# Designing a minibinder for a Halomonadaceae phosphatase-domain protein

The target is a tyrosine specific protein phosphatases domain-containing protein from Halomonadaceae.

Target sequence: MITSIEYTSRRDIERRPANADTVVLSIRGIDERSPRLAKGWTDVLSIQFDDVVPGEGFGCEEPMTLEDARTISGWIRQWASDRRQVKLVIHCNAGVSRSAAVALWAGASLNRPAQGVEGDGRDANPHVRSLLDRTAA

Starting binder sequence: MRFDRRRGRRILDELRRLEREIERSLDPGSRILVIYRRHLRDAEEAFGGRSQARFEYYQDKALRVFRHFLRSQ

The two are predicted to dock like this:
């Protein structure tokens, strides 16, 4: 069972000691470095896609795919139905767009508020939210 | 952490200077200039709203477009 939903930046999550009651979704762009996460989080899902919508990227930027969305939603629903109580923390680089979109989707799906450390959700990536909305319940 | 208005203003001035560099090289409707301007406007809004995280986010987005512009020269 997911007891809380939070989204934040890479800088913020890297500063935190690990928490054994917390699962982390770690989002990074194709060319962004891996985050330096402390050891001891209950689970960490790492996934790569850039903060763009189709047709608006430059160079090698890659938007989220439907496969990425299915992986994320499947993992979140798995923890939501688990008998263990966990906090969900989602991060991306800035904690403003990609992680916000996933957290707001999770909040709507689980009927829980999503809380932003860096942002208020207004800049959530619309492509990420749209793909997650398309995943099966 | 409080938003640093003096530093933020200096950063905006620099982003506007970089906009003019793009304008001197590319047509007004170019994809690079259109997207750069969009990010600059969002940075200006974040500055007015004193949101440090949003300001840094749009500054980075603008700078990524500018670096692409430089590679395209």

Every structure and binding outcome here is a computed prediction, and none has been measured.

## The face of helix 3

What happens when the starting binder takes E56R, Y58A and V65D, all in helix 3? Its E56 grazes the target's R11, Y58 hydrogen-bonds to the target's D123, and V65 rests against the target's F58.

Predicted affinity falls sharply, and no reliable binding pose emerges. Losing the tyrosine's hydrogen bond or placing a charge beside a hydrophobic ring could each be costly, but the mutations cannot be judged separately.

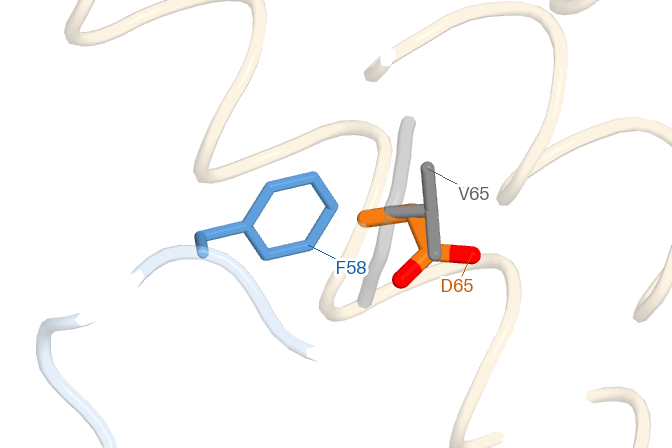
V65D beside the target's F58, with the old side chain in gray, the new one in orange and target residues in blue. Each close-up shows one of several predicted models, with close polar atoms joined by dashes; a bond that most other predictions lack is treated as absent in the text.

How does E56R fare with Y57R and K61L instead? Binder Y57 hydrogen-bonds to target D51 and lies against A94, V96 and S97, while binder K61 forms a salt bridge with D51 and a hydrogen bond to its backbone.

This design is a far poorer predicted binder, with no trustworthy pose. Leucine cannot supply lysine's charge and arginine lacks tyrosine's ring, so the hold around D51 plausibly suffers.

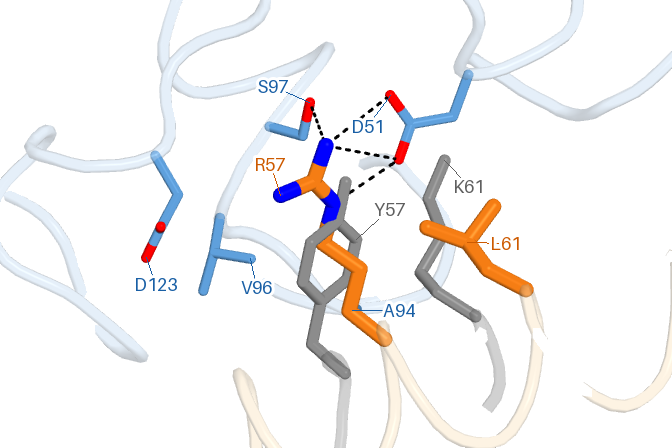
Y57R and K61L with target D51, A94, V96, S97 and D123.

What about Y57W alone, which puts a different aromatic ring where the tyrosine meets target D51, A94, V96 and S97?

The mutation is predicted to impair binding severely, and the binder's placement becomes uncertain. Tryptophan is bulkier and holds its hydrogen-bond donor in a different place, which suggests that the site needs tyrosine's particular shape.

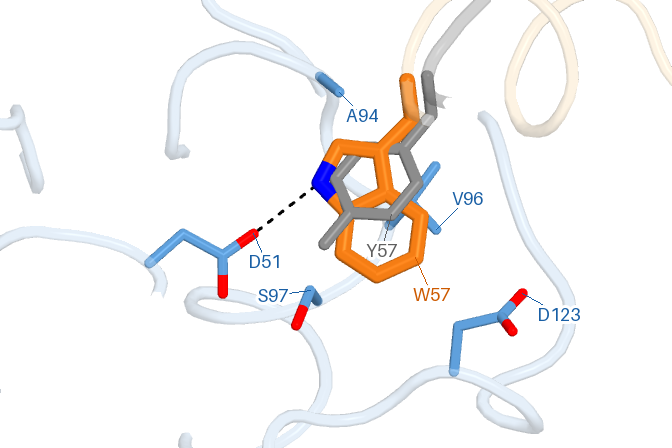
Y57W among target D51, A94, V96, S97 and D123.

How does the binder respond to V65I, which enlarges a valine lying against target F58?

Predicted affinity stays about level, and the starting design remains the running best. Isoleucine meets the same ring, so its extra carbon seems to be accommodated without adding anything useful.

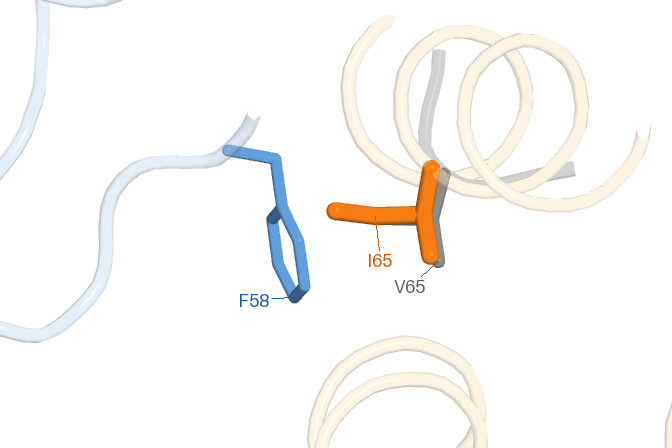
V65I next to target F58.

## Contacts from helices 2 and 3

Binder I32, in helix 2, also leans on target F58. What does trimming it with I32V do?

The mutation is predicted to be harmless, but it brings no gain and is not kept. Valine only brushes the ring, which suggests that close contact from this position is not essential.

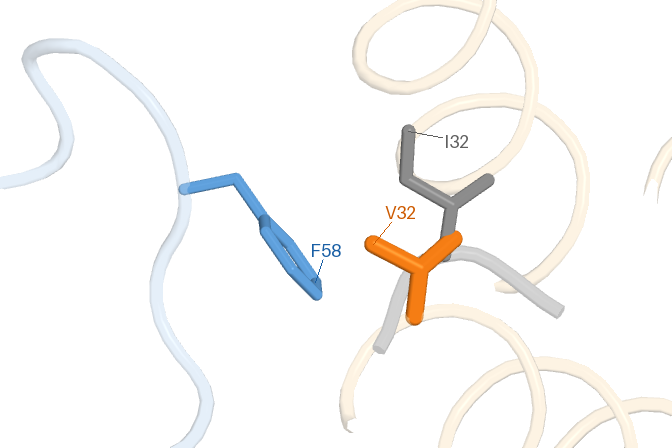
I32V next to target F58.

What follows from combining R38S, R54Q and E56H? Binder R38, in helix 2, forms a salt bridge with the target's E56. Binder R54, in helix 3, forms one with target D123 despite lying against the like-charged R122, and the binder's own E56 skims target R11.

The design scores far below the running best and has no dependable pose. Both arginines lose the charge that pairs them with target acids, a likely cost, though no single mutation can be blamed.

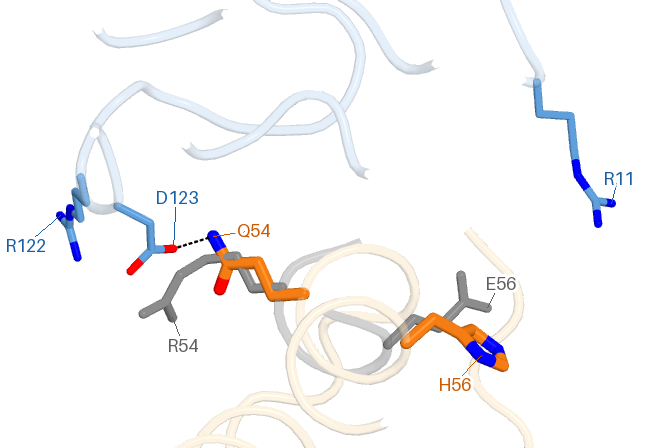
R54Q and E56H with target R11, R122 and D123.

Binder K61 engages both the side chain and the backbone of target D51. What is the effect of K61H?

Predicted affinity drops steeply. The histidine hardly reaches D51, and the salt bridge and hydrogen bond are gone. Histidine is shorter and usually uncharged, so this position appears to need lysine's reach and positive tip.

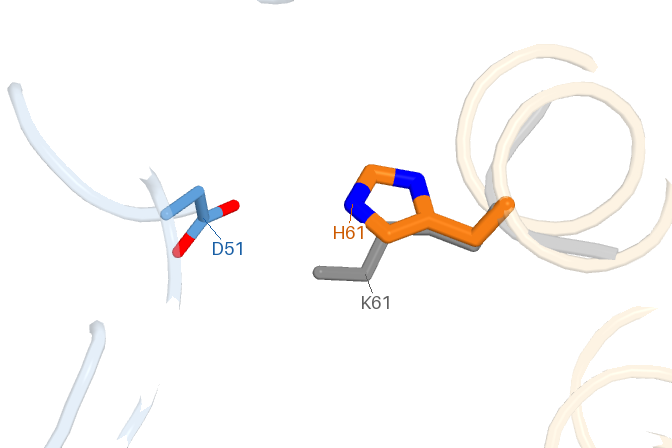
K61H opposite target D51.

How do I35V, R54Q and Y58E work together? Binder I35, in helix 2, sits against target F58, while binder R54 and Y58 both engage target D123.

They are predicted to be very harmful, leaving no credible pose. A reasonable inference is that D123 loses its positive partner and gains a repelling acid, although the smaller residue at 35 may contribute.

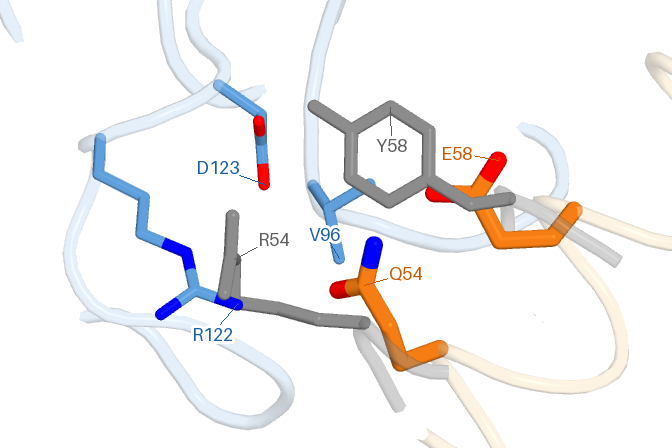
R54Q and Y58E with target V96, R122 and D123.

## Around the target's E56 and F58

Binder H68, toward the end of helix 3, lies against target F58. What comes of H68A?

This mutation is predicted to improve binding, and the design becomes the running best. Alanine still contacts F58. A small, nonpolar, helix-favoring residue may suit the ring better than a polar imidazole, though the contacts alone do not explain the gain.

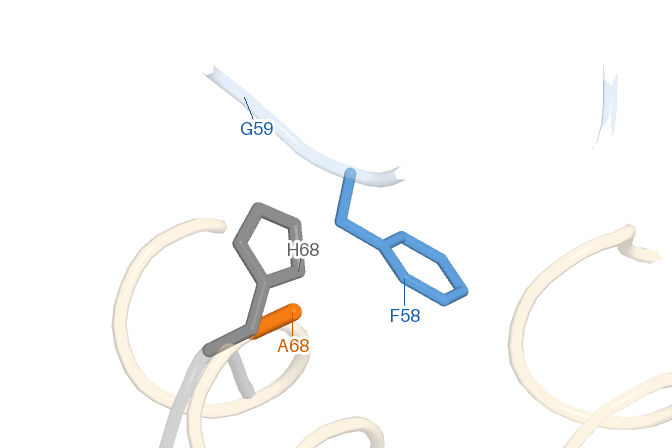
H68A with target F58 and G59.

With A68 in place, what does R38K do at the binder's salt bridge to target E56?

The design is a poorer predicted binder and is set aside. Lysine keeps the salt bridge, so the loss has no obvious source. Arginine's longer reach and broad, flat charged group may fit the glutamate better.

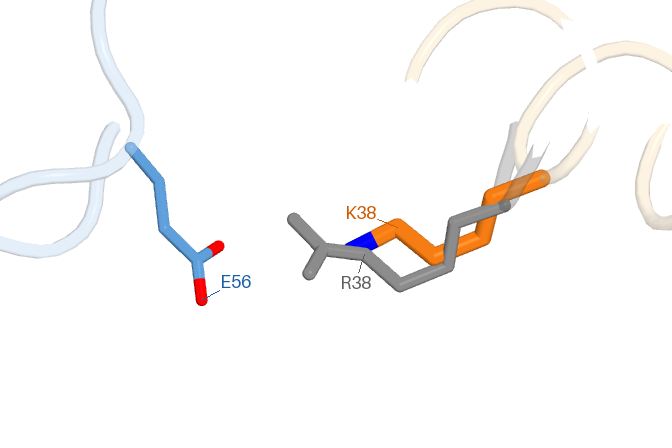
R38K opposite target E56.

Where do R31H, R64K and V65A lead? In the running best, binder R31 in helix 2 hydrogen-bonds to the backbone of target G55, R64 in helix 3 lightly touches target D31 and E32, and V65 meets target F58.

Predicted affinity rises, and all three mutations join H68A in the new running best. H31 settles against target E56 and F58 and hydrogen-bonds to the backbone of G57. K64 grazes F58, and A65 stays in contact with it. Compact side chains may let this target loop nestle in more closely, but the credit belongs to the set.

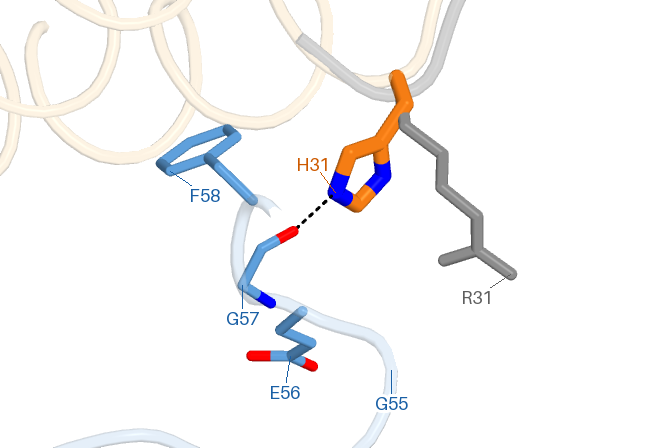
R31H with target G55, E56, G57 and F58.

## Around the target's R122, D123 and D51

What is the result of A53D, R54E and A65V in helix 3? Binder A53 sits against target E118, R54 pairs with target D123, and A65 touches target F58.

The set is predicted to impair binding greatly, and no convincing pose is found. Valine at 65 is already accommodated in earlier designs, so suspicion falls on the new acids, which would face the negative E118 and D123.

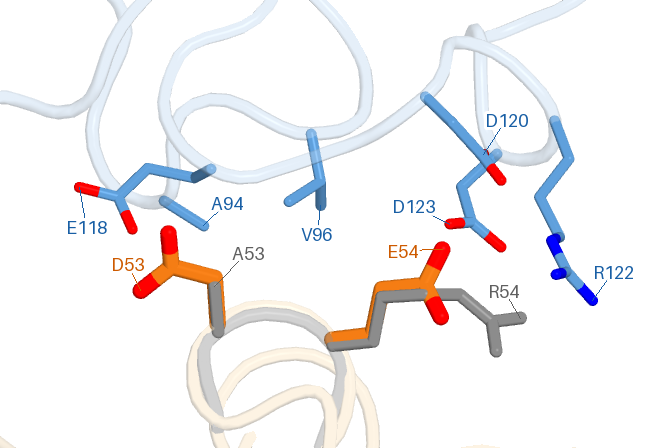
R54E and A53D, laid onto the earlier design's pose, with target A94, V96, E118, D120, R122 and D123.

How does a design with E45L, R54H and E56Q compare? Binder E45, in helix 2, forms a salt bridge with target R122, R54 forms one with target D123, and the binder's E56 just reaches target R11.

It scores far below the running best. L45 and Q56 make no lasting contact, while H54 hydrogen-bonds to target D123 and lies against V96 and G119. These new contacts probably cannot replace the lost charge pairs.

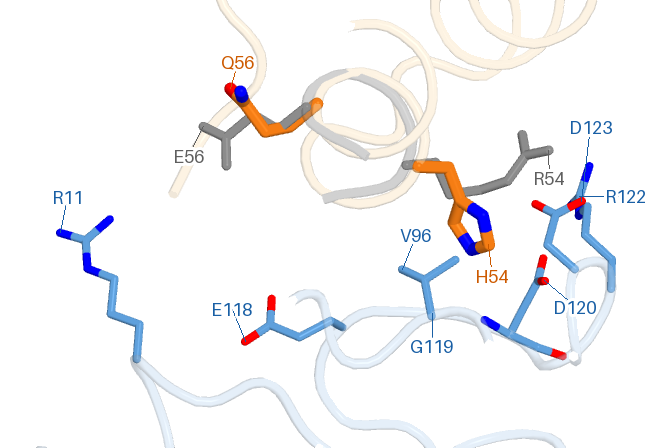
R54H and E56Q with target R11, V96, E118, G119, D120, R122 and D123.

Binder Y57 now hydrogen-bonds to target S97 as well as D51, and still lies against A94 and V96. How does Y57W fare in this background?

Once again, predicted affinity falls sharply. Tryptophan keeps the D51 hydrogen bond and the surrounding contacts and also reaches D123, but loses the bond to S97. The starting design lacks that bond and also suffers with tryptophan, so a poor fit of the larger ring is the likelier shared cause.

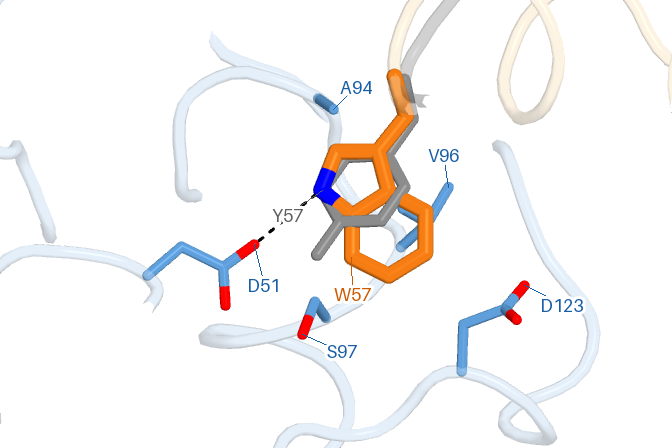
Y57W with target D51, A94, V96, S97 and D123.

What do E45L, K64E and A68L do together? Binder E45 pairs with target R122, while K64 skims target F58 and A68 rests on it.

They yield a much poorer predicted binder. L45 and E64 have no stable partner, L68 still meets F58, and binder Y57 loses its hydrogen bond to target S97. The missing salt bridge may matter, and the larger leucine at 68 could also shift the binder.

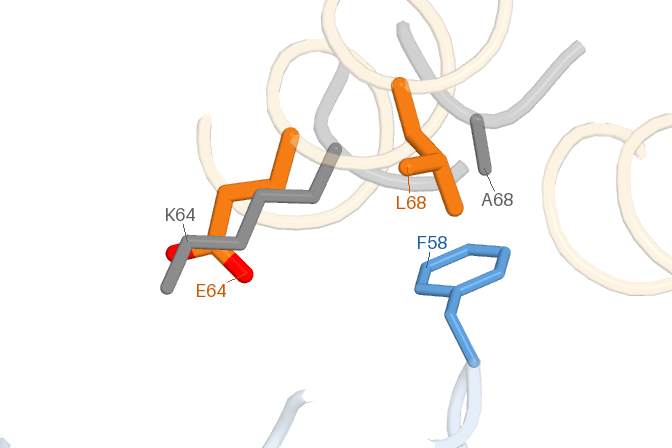
A68L and K64E near target F58.

What if the mutations are E45Y, Y57R and A68Q? The original residues face target R122, the site around D51 and S97, and F58, respectively.

The combination is predicted to be very harmful. Y45 loses touch with the target, and Q68 stays against F58. R57 forms a salt bridge with D51 and a hydrogen bond to S97, but leaves A94 and V96. Elsewhere, binder H31, I32 and Y58 stop resting against target E56, F58 and D123, respectively, suggesting a wider disturbance that the new charge pair cannot offset.

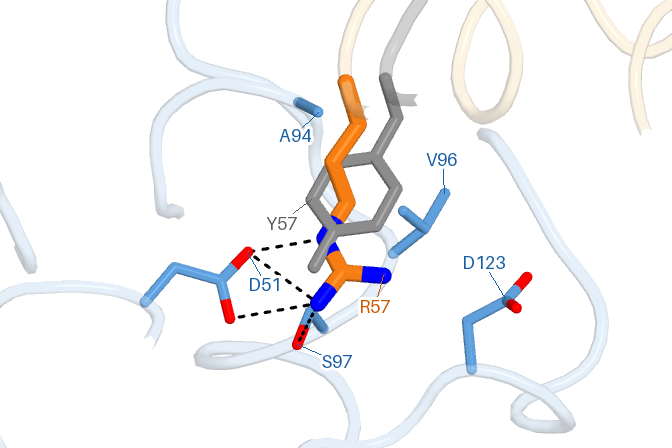
Y57R with target D51, A94, V96, S97 and D123.

## The N-terminus and the two helices

How do M1V, I35T and E45F affect the design? Binder M1, in the N-terminal loop, brushes target R11, I35 lies against target F58, and E45 pairs with target R122.

Predicted affinity falls. V1 and F45 make no persistent contact, T35 still meets F58, and binder H31 gains a hydrogen bond to the backbone of target E56. The lost salt bridge and a more polar neighbor for F58 are both plausible costs.

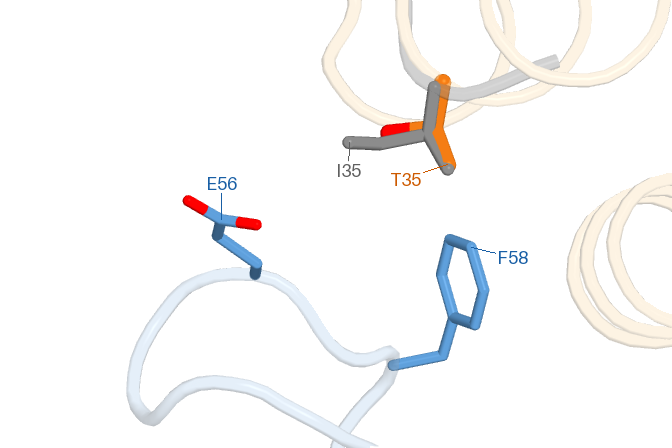
I35T with target E56 and F58.

What does M1L do alone, given the methionine's faint contact with target R11?

The design scores about the same as the running best, which stays in place. Leucine only grazes target R11 and E118, so this position probably contributes little with either residue.

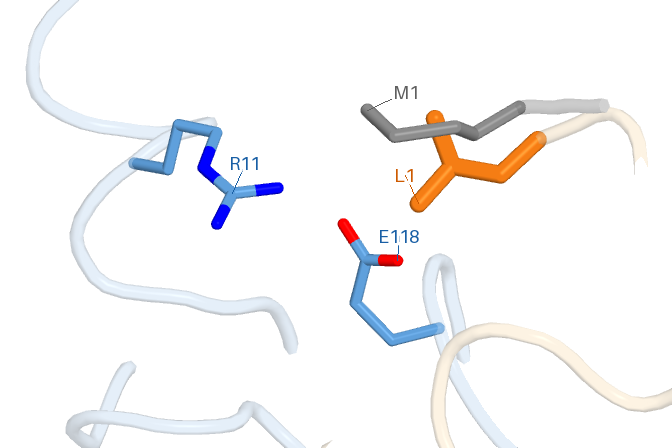
M1L near target R11 and E118.

What is the outcome of I35L, R54N and Y57A? Binder I35 contacts target F58, R54 pairs with target D123, and Y57 occupies the site formed by target D51, A94, V96 and S97.

The design is a far poorer predicted binder and lacks a reliable pose. Asparagine carries no charge and alanine has neither ring nor hydroxyl, so neighboring anchors are probably lost together. The effect of I35L cannot be separated out.

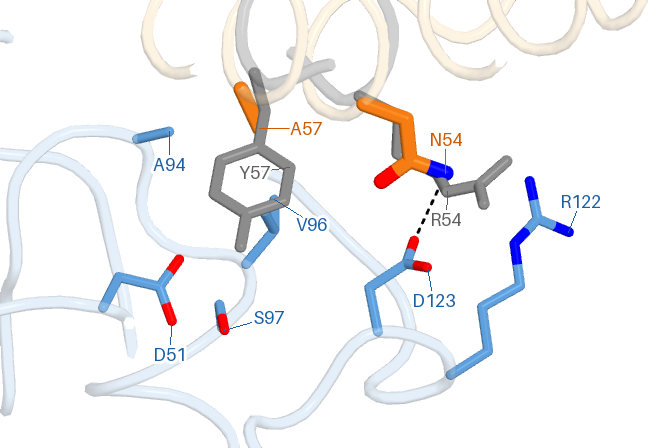
Y57A and R54N with target D51, A94, V96, S97, R122 and D123.

## What the predictions favor

The overall best design carries R31H, R64K, V65A and H68A. It is a far better predicted binder than the start, and its interface is modelled with confidence.

Final binder sequence: MRFDRRRGRRILDELRRLEREIERSLDPGSHILVIYRRHLRDAEEAFGGRSQARFEYYQDKALKAFRAFLRSQ

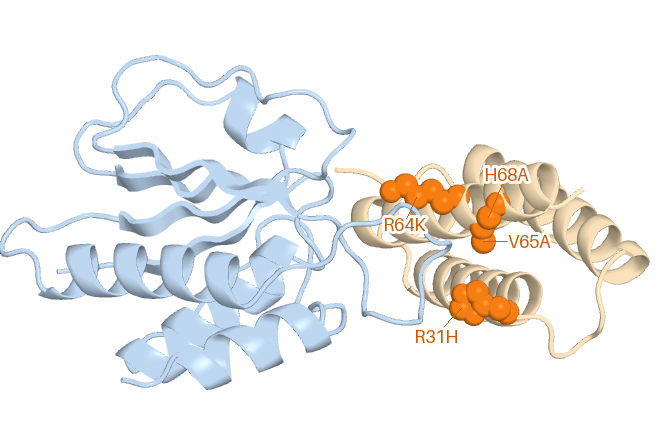
The whole final complex, with the target in pale blue, the binder in pale orange and the side chains that differ from the start as orange spheres.

The predictions favor a binder that holds target D51 with tyrosine at 57 and lysine at 61, and meets target E56 with arginine at 38. Single mutations support each choice: tryptophan, histidine and lysine, respectively, lower predicted affinity.

They also favor binder R54 and Y58 at target D123, E45 opposite target R122, and a small, uncharged residue at 53 beside target E118, though this evidence comes only from combined mutations.

Target F58 appears to want compact, mostly nonpolar neighbors: alanine at binder position 68, alanine, valine or isoleucine at 65, isoleucine or valine at 32, and isoleucine at 35. Histidine at 31, introduced together with K64 and A65, adds a grip on the same loop. The predictions argue against placing acids next to target F58, E118 or D123, giving up the salt bridges, or replacing the tyrosine at 57.